Designing a nanobody against a bacterial class II aldolase/adducin N-terminal domain-containing protein

Target sequence: MSLKNIDRKWIEDFIEISRRIPRRGLTFGGGGGNSLRIPNADRVLIKGWEVASEDLREQDIALVDLQGNALNEVKICLEGPLHLEVLKARKDIGAVIHAHPPYSTAFGNIRPSLTEGDLKNYPFLRQAVYSSYAEPGSDDLARFVSEPFRKDGVICVFMQDHGVTVVGPDIYTAYHRLDFLEGASKAFALTALLKETKTGRR

Starting nanobody: QVQLQESGGGLVQAGGSLRLSCAASGNIFYLVVMGWYRQAPGKEREFVAAIVIDGITVYADSVKGRFTISRDNAKNTVYLQMNSLKPEDTAVYYCASILAGYWGQGTQVTVSS

This is the structural model for those sequences.
């Protein structure tokens, strides 16, 4: 089954967001990817195997159902099982982005103590959860990341020593959440650094 | 985990220059905010300079205009160029992954008058 039966809007949005993420510095290296559930259908667009997001073309898009049955000839990316489990975790999840944003990945690895002031400045961090390390591509990673998303209101999982997974009802919302998350993580890091310079302490 | 290794310390005359290096290995996501601290005998460790992965720098007032921090992300290495050195710059200089709390072993800088 080809992408010819998929509305061009979904294909164009998938490609645009896939390329925008590395262009905006919201990932590091060639890792990561995105997935998009077609509304009112058991069909998922997901990044293909061993394709860099900045180079993604229509022929690099995998089409699967939620059980992971292939509907075209493109093999899903390494973290494809993670994407499918997250999409299945809640009905309001229509898109999943896994990425390696520098500031957010560092934030998730360090797990800083957050004051009420920090949470007032970055309230979406109340909707983020930390997950334990698991080997990239493993069933444990897919489980560790998808389980927190079963709780209503969770929009981000920080993946220890790996990256982040962010969700949205659509791919643009997921992208904007990733962008806000990285901006907040950077602001947090710079604020902490500036406080360090004022006290003169380690 | 991250390991930090300083080099480039030594003895230098007042007014002279030294360049310190800090080679980092391990998980690069702990290297987002890197910097230098120093500790003189009988004093508390104090902040010198920091650099963020995208190049933003911050300096202590006592070193502004004399010291320059830089980084080479391809080599995971941070540098501290120290010019116009003064005897009060004498200290053990430590490389740090500041927010993550990793420290190097330190390198001695001694500035003679």
């Amino acid at each position: 089954m080809s992408l010819k039966n998929i509305d061009r809007k979904w294909i164009e949005d998938f490609i645009e967001i896939s390329r925008r993420i590395p262009r905006r510095g919201l990932t590091f290296g060639g890792g990561g990817g995105n997935s998009l559930r077609i509304p009112n259908a058991d069909r998922v667009l997901i990044k293909g195997w061993e394709v860099a997001s900045e180079d993604l073309r229509e022929q690099d898009i995998a089409l699967v159902d939620l059980q992971g049955n292939a509907l075209n000839e493109v093999k899903i990316c390494l973290e494809g099982p993670l994407h499918l489990e997250v999409l299945k975790a809640r009905k309001d999840i229509g898109a999943v982005i896994h990425a390696h944003p520098p500031y957010s990945t560092a934030f998730g690895n360090i797990r800083p103590s957050l004051t009420e002031g920090d949470l007032k400045n970055y309230p979406f961090l109340r909707q983020a959860v930390y997950s334990s390390y698991a080997e990239p591509g493993s069933d444990d990673l897919a489980r560790f990341v998808s389980e927190p998303f079963r709780k209503d209101g969770v929009i981000c999982v920080f993946m220890q020593d790996h990256g982040v997974t962010v969700v949205g009802p659509d791919i643009y919302t997921a992208y904007h959440r990733l962008d806000f998350l990285e901006g907040a993580s950077k602001a947090f890091a710079l604020t902490a650094l500036l406080k360090e310079t004022k006290t003169g302490r380690r | 985990q991250v390991q930090l290794q300083e080099s480039g310390g030594g003895l230098v005359q007042a007014g002279g220059s030294l360049r310190l290096s800090c080679a980092a290995s391990g998980n690069i996501f702990y290297l987002v905010v890197m910097g230098w601290y120093r500790q003189a005998p009988g004093k508390e460790r104090e902040f010198v300079a920091a650099i963020v992965i995208d190049g933003i720098t911050v300096y202590a007032d006592s070193v502004k205009g004399r010291f320059t921090i830089s980084r080479d992300n391809a080599k995971n290495t941070v540098y501290l160029q120290m010019n116009s050195l003064k005897p009060e710059d004498t200290a053990v200089y430590y490389c740090a992954s500041i927010l993550a709390g990793y420290w190097g072993q330190g390198t001695q800088v001694t500035v003679s008058s």

Residues are numbered sequentially along each chain. The binder's CDR1 loop meets target loop residues Phe28, Gln160 and Asp161 and the helical stretch from Pro102 to Ile110. CDR2 and CDR3 reach both that stretch and a second helical surface, Lys186 to Thr197, which the framework also touches.

All structures and binding changes here are computed predictions, not observations. Each mutant is made from, and compared with, the best design so far, called the incumbent.

Mutant 1. Binder Phe29 rests against target Phe28, Pro102 and Thr105. Is F29L tolerated without loss of predicted affinity? Result: No, predicted affinity is lost. The mutant cannot be placed reliably on the target. Leucine may fill the ring's space poorly while offering no hydrogen bond in exchange.

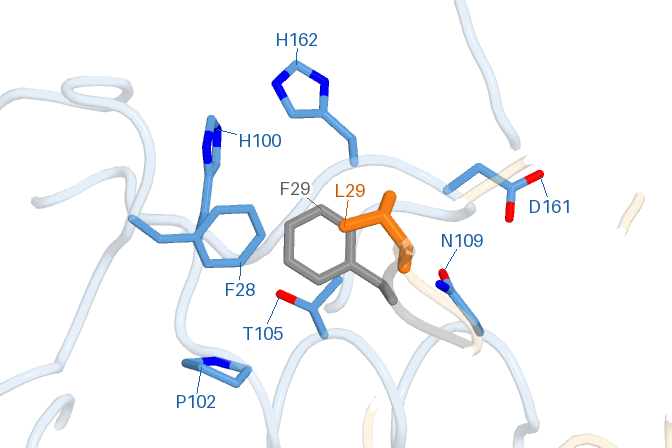
F29L near target Phe28, Pro102 and Thr105, with the old side chain gray, the new one orange and target residues blue. The close-ups each come from a single predicted structure, whose polar contacts are dashed; the text goes by what most predictions agree on, which may be fewer bonds.

Mutant 2. In CDR2, Ile53 touches target Pro102 and Tyr103. What is the expected affinity change for I53N? Result: A decrease. The binding geometry is uncertain, but a polar amide plausibly suits these two rings less well than a hydrocarbon does.

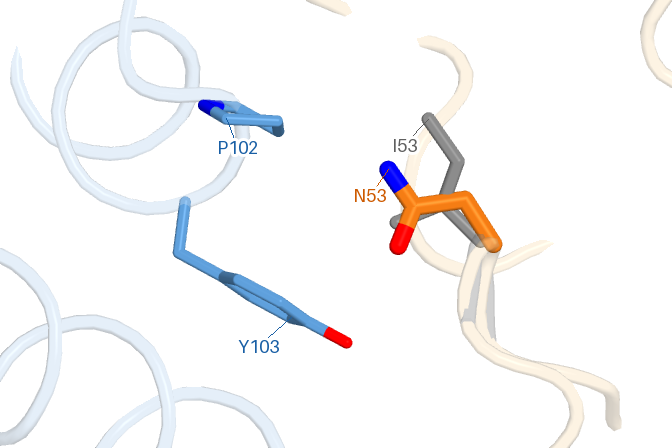
I53N, laid onto the incumbent's pose, beside target Pro102 and Tyr103.

Mutant 3. True or false: F29I, replacing the ring that meets target Phe28, Pro102 and Thr105, strengthens predicted binding. Result: False; modelled binding gets weaker. No dependable pose emerges. Like leucine, isoleucine may give up aromatic packing with nothing polar to compensate.

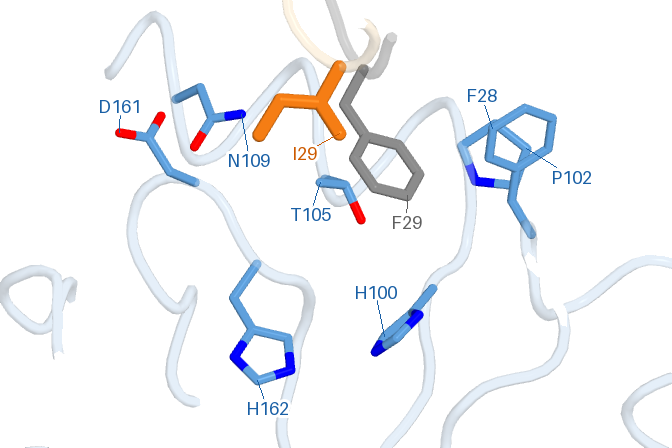
F29I beside target Phe28, Pro102 and Thr105.

Mutant 4. Binder Phe29 meets target Phe28, and binder Ala50 meets target Leu193. Binder Tyr30 lies against target Asn109 and Ile110 and hydrogen-bonds to Gln160 and Asp161. Claim: the F29M, Y30F, A50I mutant and the incumbent are predicted to bind about equally. True or false? Result: False; the mutant is predicted to bind worse. Its contacts are unresolved. Losing the tyrosine hydroxyl could matter, but so could either other change.

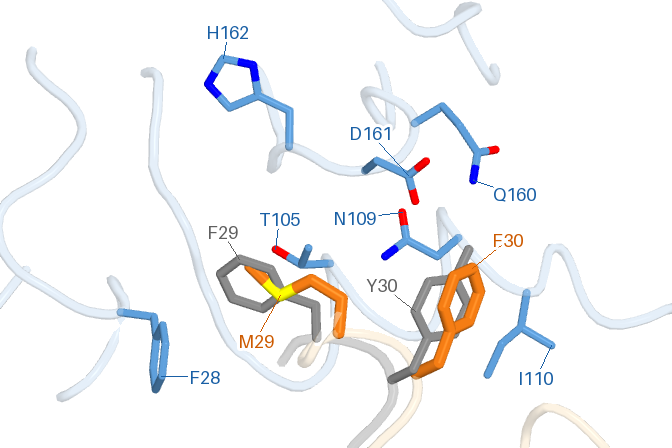
F29M and Y30F near target Phe28, Gln160 and Asp161.

Mutant 5. Binder Val32 touches target Tyr103 and Ala106, Ile53 touches target Pro102 and Tyr103, and Ala100 touches target Ile110. Are V32I, I53L and A100S tolerated together? Result: No, computed affinity is lost. Even modest reshaping may disturb a close fit, though without a trustworthy structure the cause stays open.

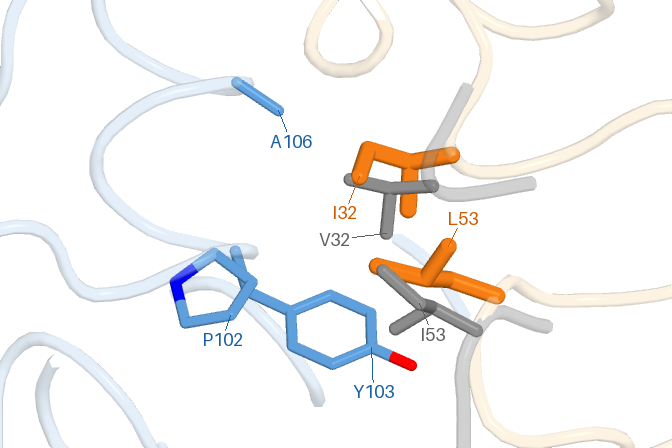
V32I and I53L beside target Pro102, Tyr103 and Ala106.

Mutant 6. In CDR1, Val33 sits against target Leu193. What is the expected affinity change for V33W? Result: A decrease. The mutant has no well-defined placement; tryptophan is probably too bulky for the space valine occupies.

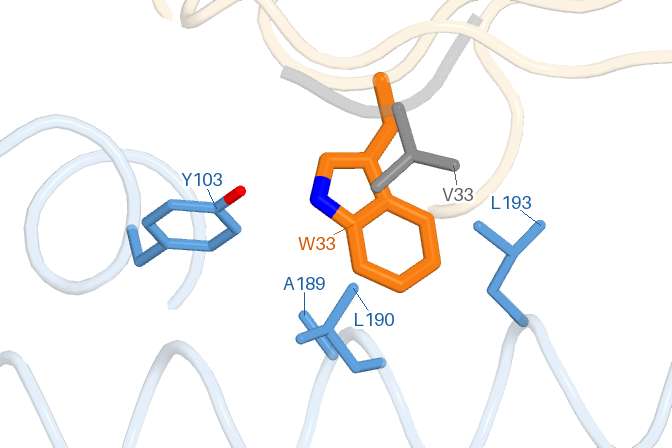
V33W near target Tyr103, Leu190 and Leu193.

Mutant 7. Binder Phe29 meets target Phe28, Tyr30 bonds to target Gln160 and Asp161, and Val58 touches target Leu193 and Thr197. True or false: combining F29E, Y30W and V58I strengthens predicted binding. Result: False; predicted binding weakens. The pose is unreliable. A charge beside target Phe28 or the larger ring at binder position 30 might be responsible, but neither is tested alone.

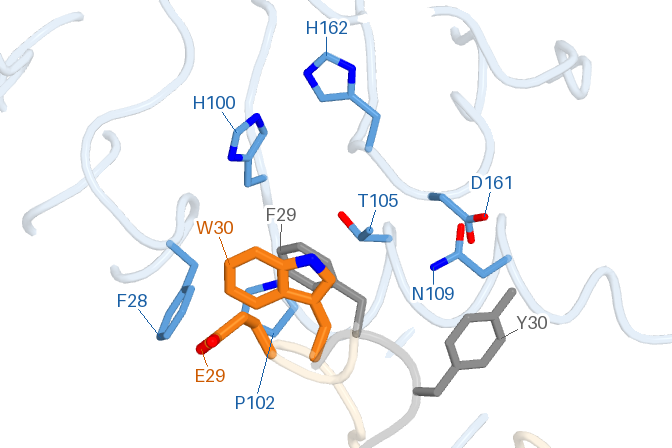
F29E and Y30W, laid onto the incumbent's pose, near target Phe28, Asn109 and Asp161.

Mutant 8. Binder Asn27 and Tyr30 both hydrogen-bond to target Asp161, while Val52 only grazes target Tyr103, Leu190 and Leu193. Claim: N27T, Y30N and V52I together leave predicted binding about equal. True or false? Result: False; the mutant is expected to bind worse. New contacts cannot be assigned, though the shorter CDR1 side chains may fall short of the target loop.

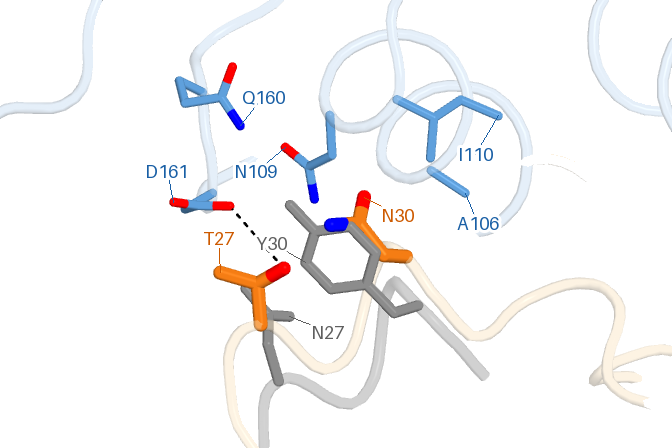
Y30N and N27T near target Asn109, Gln160 and Asp161.

Mutant 9. Binder Ile28 leans on target Phe28, and binder Tyr30 and Ala100 both touch target Ile110. Is the combination I28L, Y30A and A100I tolerated? Result: No, modelled affinity falls. No clear arrangement is found. Alanine lacks tyrosine's ring and hydroxyl, a possible cost that cannot be separated from the other changes.

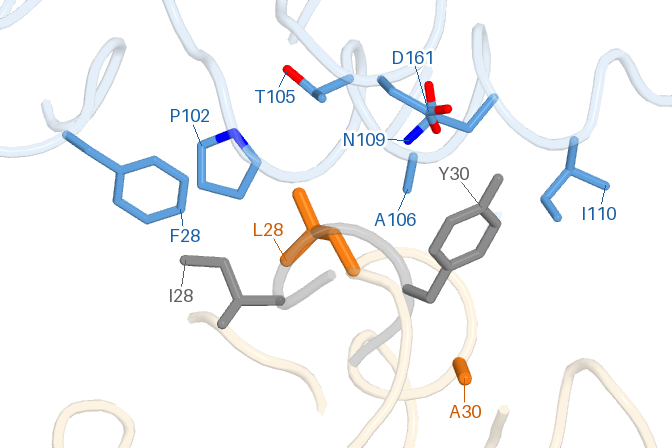
I28L and Y30A near target Phe28, Ile110 and Asp161.

Mutant 10. In CDR2, Val58 contacts target Leu193 and Thr197. What is the expected affinity change for V58F? Result: An increase, and this mutant becomes the incumbent. Phe58 keeps both contacts and adds target Leu190 and Leu194, while binder Ile98 now meets target Leu193. The broad ring probably covers a hydrophobic helix face that valine only partly reaches.

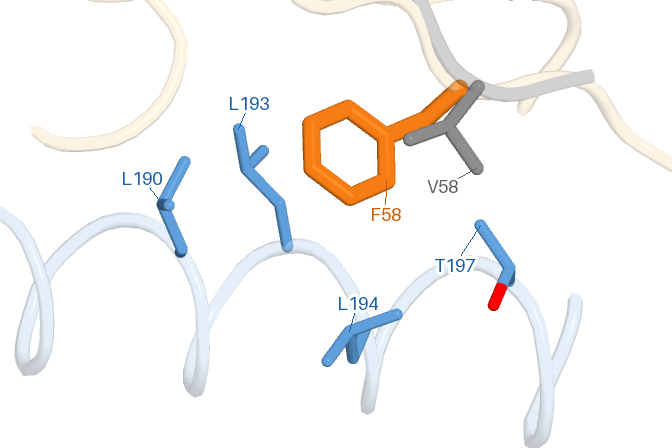
V58F beside target Leu190, Leu193, Leu194 and Thr197.

Mutant 11. Binder Ile28 and Phe29 touch target Phe28, with Phe29 also reaching target His100 and Thr105. Binder Tyr30 meets target Asn109 and bonds to Asp161. True or false: combining I28L, F29V and Y30F strengthens predicted binding. Result: False; computed binding gets far weaker. The complex is too uncertain to interpret, but removing a ring and a hydroxyl together may loosen CDR1.

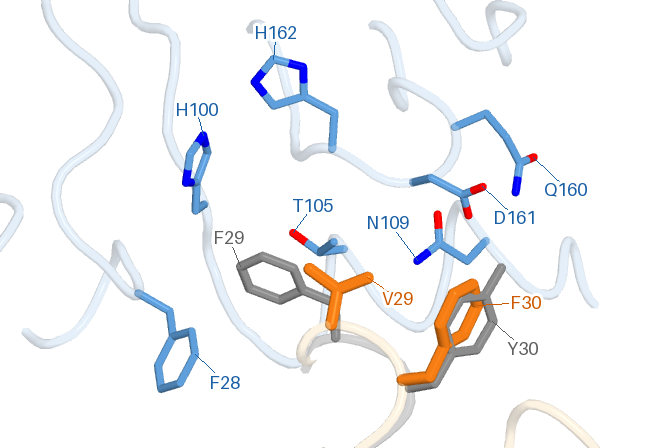
F29V and Y30F near target Phe28, Asn109 and Asp161.

Mutant 12. Binder Ile28 touches target Phe28, binder Leu31 has no consistent partner, and Phe58 covers target Leu190, Leu193, Leu194 and Thr197. Claim: the I28P, L31N, F58V mutant matches the incumbent in predicted binding. True or false? Result: False; it is predicted to bind worse. Neither Pro28 nor Asn31 holds a stable contact, and Val58 keeps only target Thr197. Binder Ile98 leaves target Leu193, although Glu44 gains target Arg201. Reduced hydrophobic packing in both regions is a likely explanation.

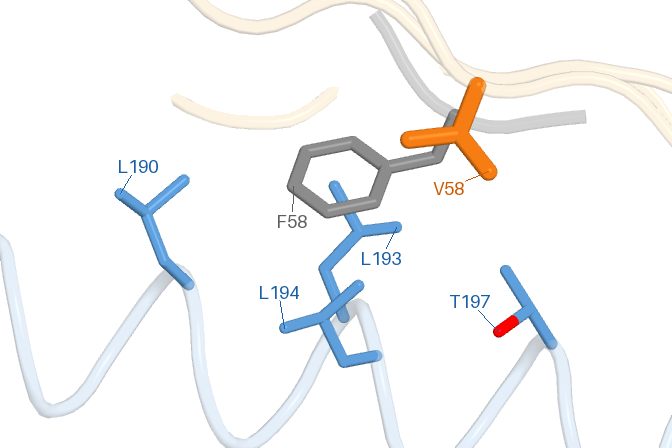
F58V beside target Leu190, Leu193, Leu194 and Thr197.

Mutant 13. In CDR2, Val52 now rests against target Tyr103. Is V52T tolerated without loss of predicted affinity? Result: Yes, and predicted affinity even improves greatly, so V52T joins V58F in the incumbent. Thr52 keeps the packing and adds a hydrogen bond to Tyr103, and binder Ile56 gains target Leu190. Threonine has nearly valine's shape, so it probably supplies a polar partner without spoiling the fit.

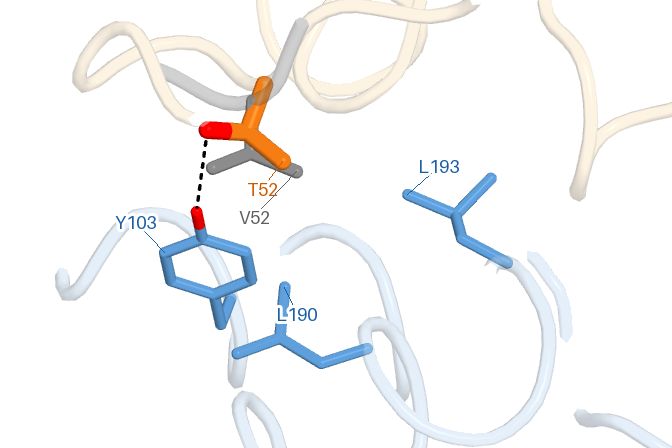
V52T near target Tyr103, Leu190 and Leu193.

Mutant 14. In CDR3, Leu99 touches target Ala189. What is the expected affinity change for L99K? Result: None to speak of, and the incumbent stays. Lys99 lies along target Ile110 and forms a salt bridge with Glu196. Binder Tyr30 gains packing against target Asp161, and binder Asp61 pairs with target Arg201. The lost leucine contact and the cost of stripping water from charges may offset these gains.

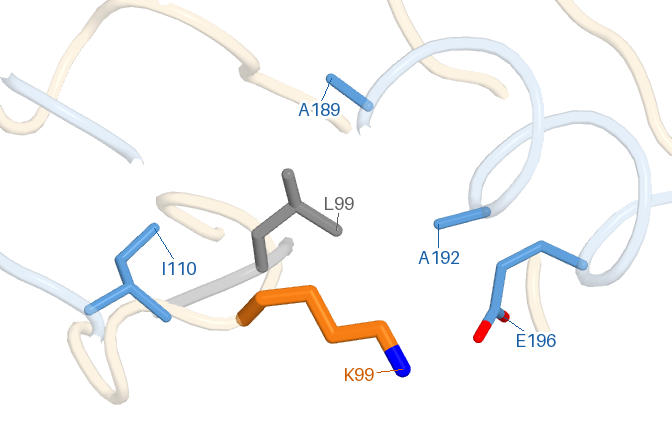
L99K among target Ile110, Ala189 and Glu196.

Mutant 15. Also in CDR3, Ala100 contacts target Ile110. True or false: A100S strengthens predicted binding. Result: False; modelled binding is essentially unchanged, and the incumbent stays. Ser100 makes the same contact, suggesting that either small side chain fits.

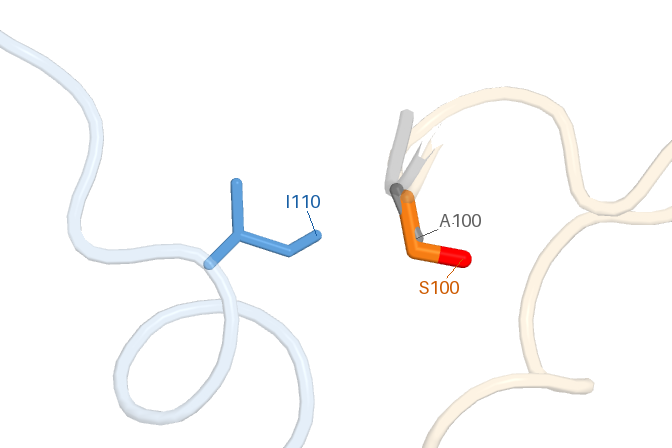
A100S beside target Ile110.

Mutant 16. Binder Phe29 contacts target Phe28, His100, Pro102 and Thr105, while Leu99 touches target Ala189 and Ala100 touches target Ile110. Claim: the F29S, L99K, A100S mutant and the incumbent are predicted to bind about equally. True or false? Result: False; the mutant is predicted to bind better and becomes the incumbent. Ser29 hydrogen-bonds to target Asn109, Lys99 again meets target Ile110 and Glu196, and Ser100 only brushes Ile110. Binder Asn27 bonds to the backbone of target Asp161, and Tyr30 gains packing against that residue. Both CDR3 changes are neutral alone, which suggests that Ser29's new bond compensates for the lost ring. However, F29S is never tested alone, so the gain may need the combination.

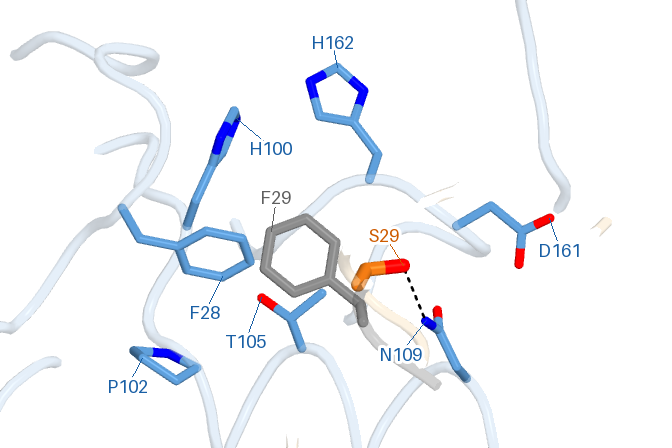
F29S near target Phe28, Thr105, Asn109 and Asp161.

The best design carries F29S, V52T, V58F, L99K and A100S. Its interface is modelled with confidence, and it is predicted to bind far better than the starting nanobody.

Final sequence: QVQLQESGGGLVQAGGSLRLSCAASGNISYLVVMGWYRQAPGKEREFVAAITIDGITFYADSVKGRFTISRDNAKNTVYLQMNSLKPEDTAVYYCASIKSGYWGQGTQVTVSS

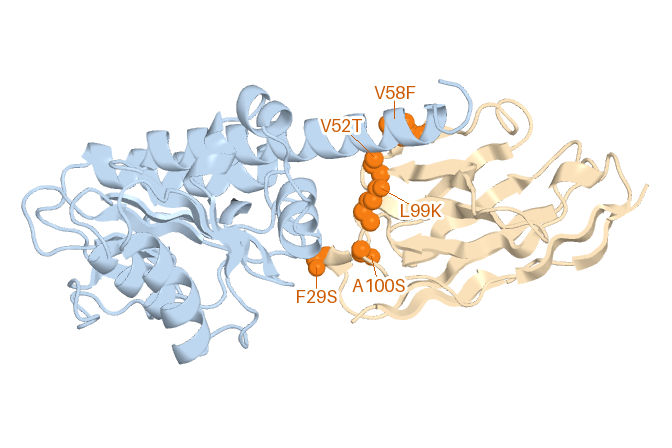
The final complex, with the target pale blue, the binder pale orange and the changed side chains as orange spheres.

The predictions favor two features most clearly, both in CDR2: threonine at binder position 52, packing and hydrogen-bonding with target Tyr103, and an aromatic ring at 58, spread over target Leu190, Leu193 and Leu194. The favored design also keeps binder Asp54 paired with target Tyr103 and Lys186, binder Tyr30 bonded to target Gln160 and Asp161, and compact hydrophobic residues at binder positions 32, 33 and 50. Serine at 29, reaching target Asn109, is favored in company with binder Lys99 and Ser100, although the lysine's salt bridge brings no predicted gain by itself.

The predictions argue against leucine or isoleucine at binder position 29, tryptophan at 33 and asparagine at 53. Every mutant that replaces Tyr30 also fares worse, always alongside other changes, so keeping that tyrosine is the cautious choice.